# An antibody Fv against a Methylobacterium integrase

The surface this antibody covers on the Methylobacterium integrase is made of two helical stretches and the short tail that ends the target sequence. The heavy chain lies across the helices, and the light chain meets the end of the later helix and the tail. All structures and outcomes here are computed predictions, and none has been measured.

Target sequence: MFLCPARAELVDSQVKDASHFYVVHEYGLLAIRMNSDKLADCWAAHQLAGAPNGPHYVKQWITHWSNYGMTRPTLGTPAQRIANVRACCACGI

Starting Fv: VH: QVQLVESGGNVVQPGRSLRLSCTASGFDFRNSDMHWVRQAPDKGLEWVAIIRFGGGNKFYADSVKGRFTISRDNSKDTLYLQMNSLRAEDTAVYYCAKRDLENPEIVGMDVWGQGTTVTVSS VL: DIQMTQSPSTLSASVGDRVTITCRASQSIEDFLAWYQQKPGKAPKLLIYKASTLQSGVPSRFSGSGSGTEFTLTISGLQPDDFATYYCQQMYKLPTFGQGTKVEIK

Binder residues carry H: for the heavy chain or L: for the light chain, and residues without a prefix belong to the target. Numbering is sequential along each chain.

In the starting model, H:F53 in CDR-H2 sits among I32, C42, W43 and H46, while CDR-H3 spans the two helices from K38 and C42 to N84, A87 and C88. L:E30 forms a salt bridge with R86, and CDR-L3 runs alongside the tail. Each design is made from, and compared with, the best one so far, which we call the baseline.

## CDR-H3 on the helices and CDR-L3 on the tail

H:P104I, in CDR-H3, is predicted to diminish binding greatly. The proline rests against N84 and C88, whereas the isoleucine variant cannot be placed on the target with confidence. Both residues are nonpolar, so the likely loss is proline's compact ring and the restraint it puts on the loop backbone. The starting Fv remains the baseline.

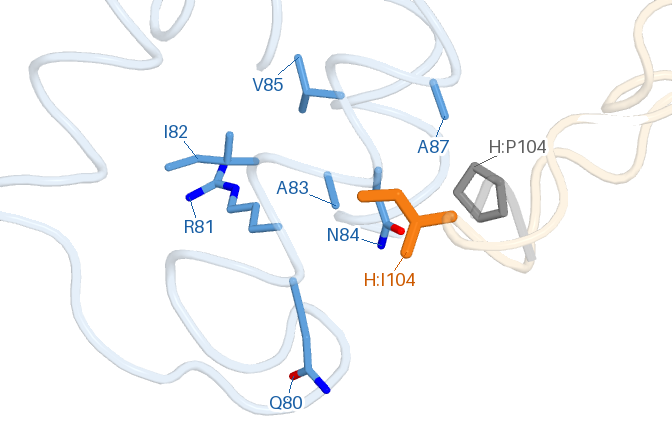
H:P104I laid onto the earlier pose near A83, N84 and A87, with the old side chain gray, the new one orange and target residues blue. Each close-up shows one of several predicted models, with close polar atoms joined by dashes; the discussion ignores those that don't recur across predictions.

L:Y92D, in CDR-L3, is predicted to be about neutral. The tyrosine pairs its backbone with those of C91 and G92, makes a further hydrogen bond to the G92 backbone, and lies against G92 and I93. Aspartate keeps only the backbone pairing with C91, while H:E102 picks up a contact with L39. Either the ring contributes little or the new contact offsets its loss. The baseline keeps tyrosine.

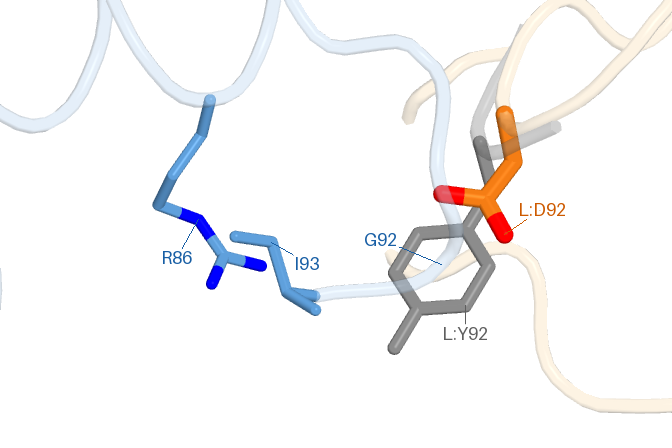
L:Y92D beside R86, G92 and I93.

The calculation strongly disfavors H:V107D in CDR-H3. Valine only grazes A87, yet with aspartate there is no reliable model of the complex. A carboxylate beside the A87 methyl group would probably lose water without gaining a partner, and it might also disturb the loop itself. Valine stays.

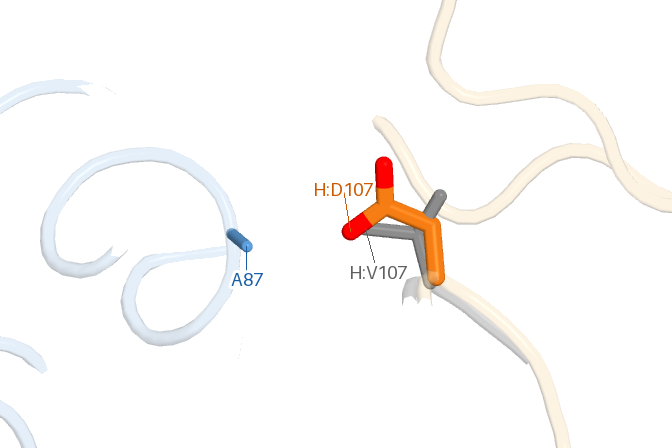
H:V107D overlaid on the earlier pose, next to A87.

With H:L101S, also in CDR-H3, the Fv is predicted to bind far more weakly. Leucine makes a nonpolar contact with C42, and the serine variant finds no convincing position on the target. A short, polar side chain presumably leaves that patch uncovered, and the replacement is dropped.

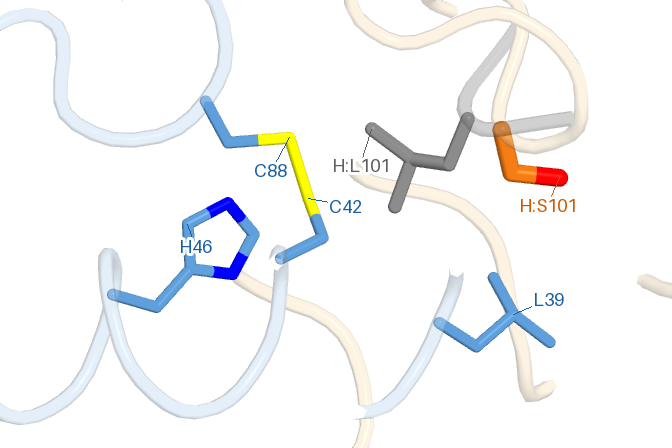
H:L101S on the earlier pose, with L39, C42, H46 and C88.

H:N103R, further along the same loop, is predicted to boost binding. Neither asparagine nor arginine holds a steady contact with the target, but the neighboring H:E102 now leans on L39. Arginine may act through the loop's shape or charge. However, the same L39 contact appears with L:Y92D for no net gain, so it is an incomplete explanation. This design becomes the baseline.

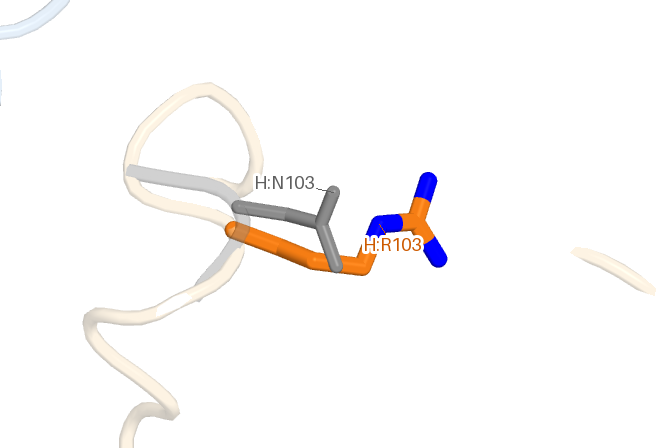
H:N103R, with no target residue close enough to be drawn.

## CDR-H1 beside M34

H:R30E is predicted to destabilize the complex. In the baseline, this CDR-H1 arginine lies against M34. Glutamate makes no lasting contact, and H:R52 loses its hydrogen bond to H46. The starting model puts H:R30 near the like charge of R33, but reversing the charge yields no salt bridge. Arginine's reach toward M34 may matter more than any repulsion, and it is retained.

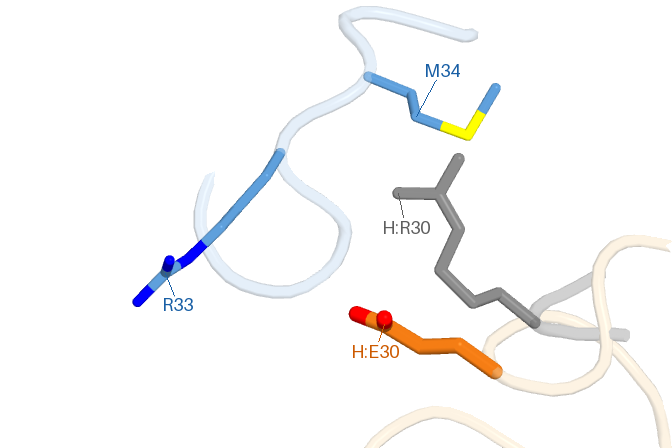
H:R30E near R33 and M34.

## Across the helices to the tail

The combination of H:R52H in CDR-H2, H:P104H in CDR-H3 and L:F32Y in CDR-L1 is predicted to be deleterious. Histidine at H:52 both touches and hydrogen-bonds to H46, as arginine does. At H:104, proline's packing against K38, N84 and C88 gives way to a hydrogen bond with K38, a contact with Q80 and a backbone hydrogen bond to N84. Tyrosine at L:32 keeps phenylalanine's contact with R86 but loses A87.

Elsewhere, H:I106 comes to rest on A87, and H:R99 loses its hydrogen bond to the A87 backbone. The new polar contacts apparently fail to repay what is lost around A87 and C88, though no single replacement can be blamed. None is carried forward.

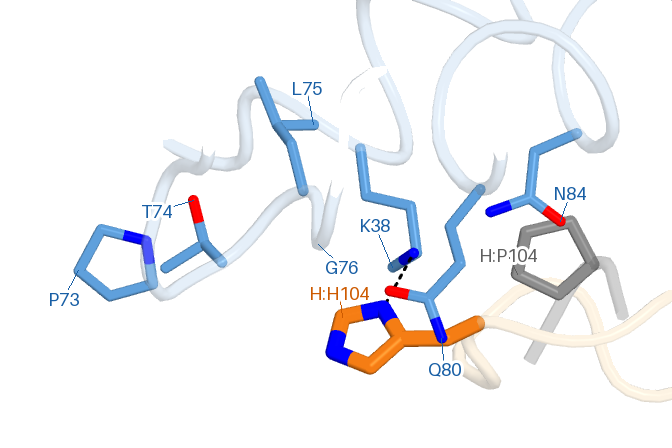
H:P104H, with the old binder laid onto the new pose, near K38, Q80 and N84.

Together, H:L101I in CDR-H3 and L:Y92F and L:K93Y in CDR-L3 are predicted to diminish binding sharply. In the baseline, H:L101 touches C42, L:Y92 hydrogen-bonds to the tail backbone, and both light-chain residues lie against G92. The variant's placement is too uncertain to read new contacts from. It moves a branch point toward the backbone, removes a hydroxyl and exchanges a flexible cation for a ring, any of which could matter. The baseline is unchanged.

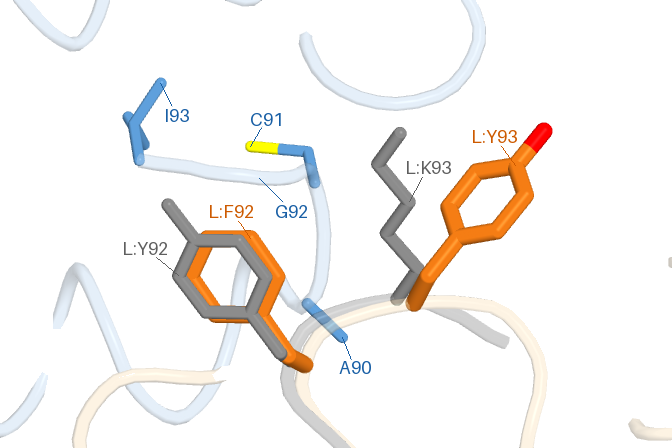
L:Y92F and L:K93Y superimposed on the earlier pose, alongside A90, C91, G92 and I93.

L:K93L on its own is heavily disfavored by the calculation. Lysine lies against G92, and with leucine no dependable complex emerges. Since leucine could also offer nonpolar contact, the position seems to need lysine's charge or its slender, flexible shape. This suggests that losing the lysine contributes to the preceding result too. Leucine is not kept.

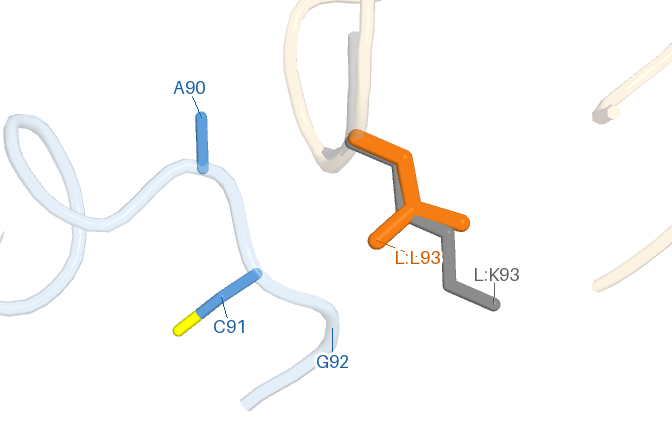
L:K93L placed on the earlier pose, by A90, C91 and G92.

## The heavy-chain loops around the C42 helix

H:S32A, in CDR-H1, is predicted to be beneficial. Neither residue has a persistent contact with the target, so the contacts do not explain the gain. Removing the hydroxyl might help the loop settle, but that is conjecture. Alanine joins H:N103R in the baseline.

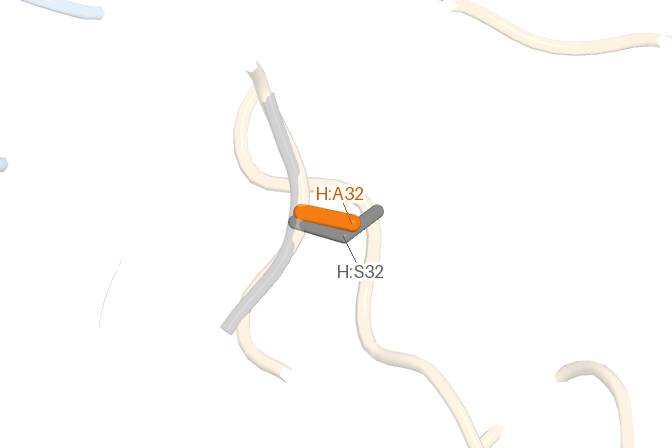
H:S32A, with no target residue near enough to show.

In CDR-H3, H:L101M is predicted to stabilize the complex. Leucine touches C42, while methionine reaches both C42 and C88 and so bridges the two helices. Its unbranched chain and polarizable sulfur plausibly suit this cysteine-lined patch. Nearby, M34 exchanges its contact with H:N31 for one with H:F53. Methionine is carried forward.

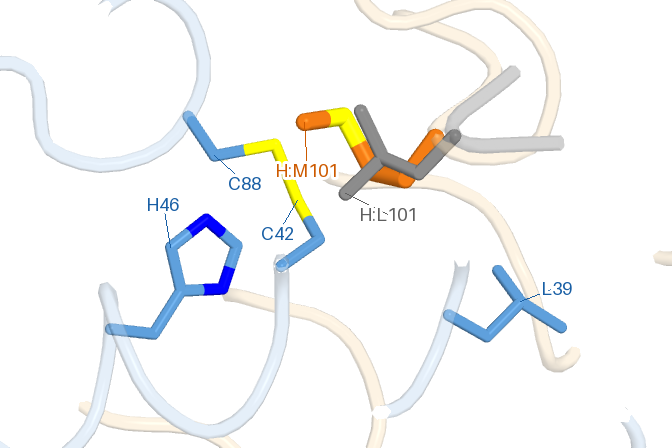
H:L101M among L39, C42, H46 and C88.

Predicted binding is essentially unchanged by H:F59G in CDR-H2. Phenylalanine only brushes G50, and glycine has no steady contact. That a whole ring can go with so little effect suggests this edge contributes little to the interface. The baseline retains phenylalanine.

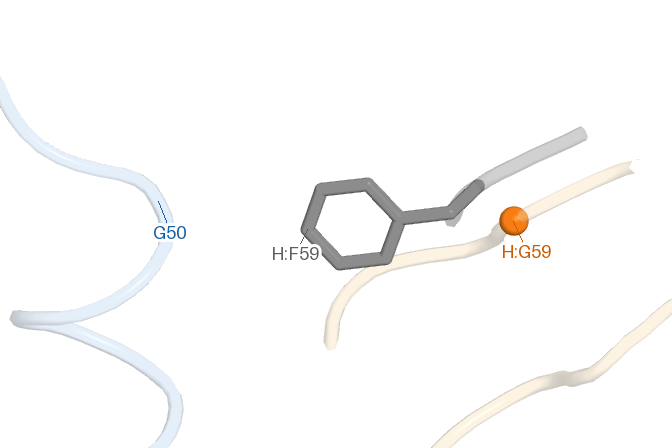
H:F59G next to G50.

## Around R86 and H46

A design combining H:D33N in CDR-H1, L:F32R in CDR-L1 and L:K93R in CDR-L3 is predicted to bind more tightly. Asparagine at H:33 skims H46 just as aspartate does, and arginine at L:93 preserves both the positive charge and the G92 contact. At L:32, phenylalanine lies against R86 and A87. Arginine gives up A87, stays against R86 and hydrogen-bonds to the backbones of R86 and I93.

Those bonds may outweigh the repulsion between the two arginines, although no design isolates L:F32R or either of its companions. Meanwhile H:N57 gains a hydrogen bond to Q47, and H:R52 loses its bond to H46, which therefore seems dispensable in this setting. All three replacements enter the baseline.

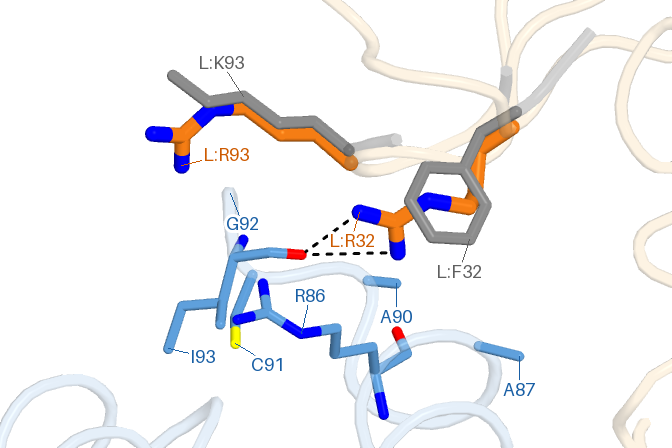
L:F32R and L:K93R with R86, A87 and the tail from A90 to I93.

H:F53Y, in CDR-H2, is predicted to be strongly deleterious. Phenylalanine nestles among M34, L39, C42, W43 and H46. Tyrosine leaves M34 and H46, picks up I32, and hydrogen-bonds to the backbones of L39 and W43. H:E102 also gains a backbone hydrogen bond to K38.

Across the interface, however, L:R32 loses its bond to I93, and L:Y92 loses both its backbone pairing with G92 and its contact with I93. Accommodating the hydroxyl may shift the Fv enough to loosen its hold on the tail. Phenylalanine stays.

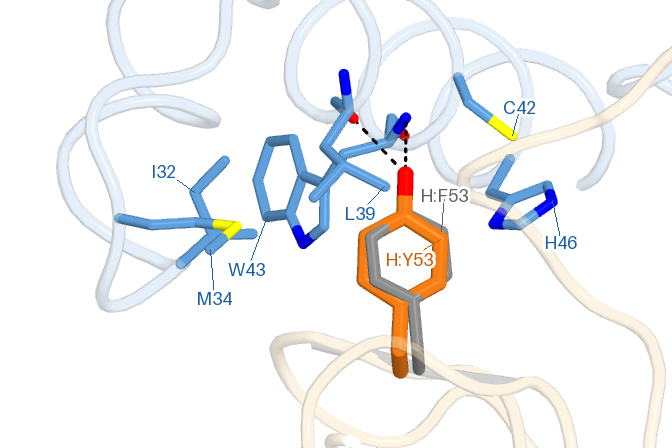
H:F53Y surrounded by I32, M34, L39, C42, W43 and H46.

At the same position, H:F53W is predicted to destabilize the complex severely. Tryptophan keeps L39 and W43, adds I32 and hydrogen-bonds to H46, but it loses the close packing with M34, C42 and H46. A salt bridge also appears between H:E105 and K38. With both larger rings, new polar bonds seem to be poor compensation for the fit of phenylalanine, so the baseline stands.

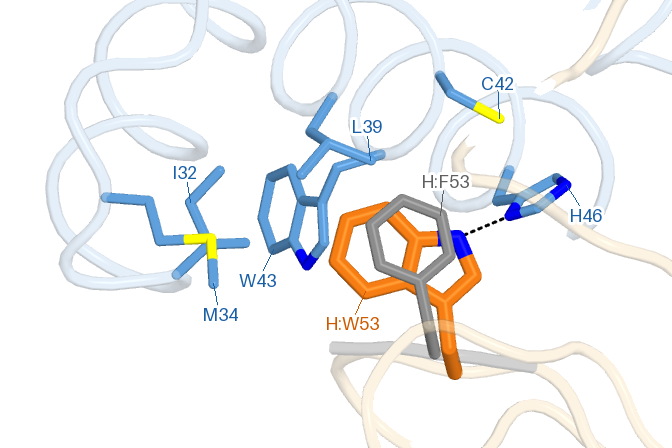
H:F53W amid I32, M34, L39, C42, W43 and H46.

## The contacts at G92 and C42

The calculation strongly disfavors L:R93P in CDR-L3. Arginine lies along G92, while the proline variant has no well-defined bound position. Proline removes the charge and constrains the backbone next to L:Y92, where the loop pairs with the tail. Taken with leucine and tyrosine at this position, the result points to a preference for a long, positive side chain. Arginine is retained.

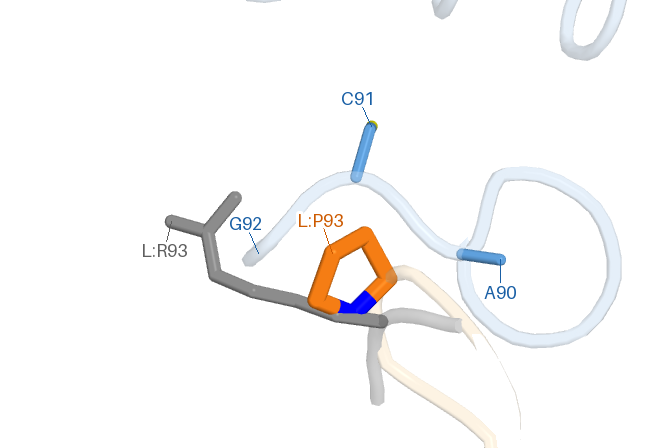
L:R93P laid onto the earlier pose, beside A90, C91 and G92.

With H:M101K in CDR-H3, the Fv is predicted to bind much more weakly. Methionine covers C42 and C88, and the lysine variant yields no trustworthy arrangement of the complex. Lysine is also long and unbranched, so the likely cost is burying its charge against a nonpolar surface. Methionine stays.

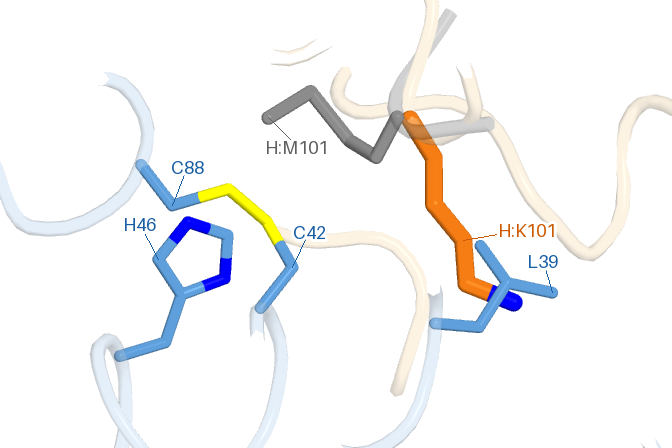
H:M101K overlaid on the earlier pose, with L39, C42, H46 and C88.

## The interface as a whole

The best design carries H:S32A, H:D33N, H:L101M, H:N103R, L:F32R and L:K93R. It is predicted to bind far more tightly than the starting Fv, and its interface is modelled with confidence.

Final Fv: VH: QVQLVESGGNVVQPGRSLRLSCTASGFDFRNANMHWVRQAPDKGLEWVAIIRFGGGNKFYADSVKGRFTISRDNSKDTLYLQMNSLRAEDTAVYYCAKRDMERPEIVGMDVWGQGTTVTVSS VL: DIQMTQSPSTLSASVGDRVTITCRASQSIEDRLAWYQQKPGKAPKLLIYKASTLQSGVPSRFSGSGSGTEFTLTISGLQPDDFATYYCQQMYRLPTFGQGTKVEIK

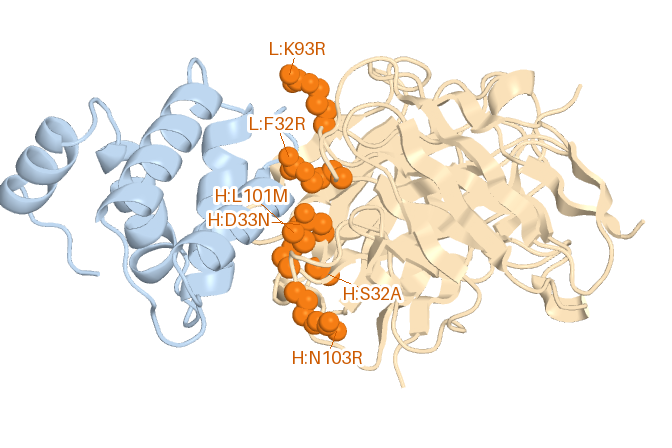
The whole final complex, with the target pale blue, the binder pale orange and the side chains that differ from the start as orange spheres.

On the helices, the predictions favor a closely fitted nonpolar center. That means phenylalanine at H:53 among M34, L39, C42, W43 and H46, methionine at H:101 across C42 and C88, proline at H:104 against K38, N84 and C88, and valine at H:107 over A87.

Toward the tail, they favor a long, positive side chain at L:93 and hydrogen bonds to the target backbone, supplied by L:Y92 and L:R32 beside the salt bridge from L:E30 to R86. The two light-chain arginines and asparagine at H:33 are supported only as a set. At the margins, the predictions prefer arginine at H:30 and H:103 and alanine at H:32, the latter two without any steady target contact. The rings at H:59 and L:92 each appear dispensable in the baseline where they are replaced.

The replacements to avoid, as far as these predictions go, are larger rings at H:53, a small polar or charged residue at H:101, isoleucine for the proline at H:104, an acid at H:30 or H:107, and leucine or proline at L:93. Extra hydrogen bonds are not favored here when they come at the cost of the central packing.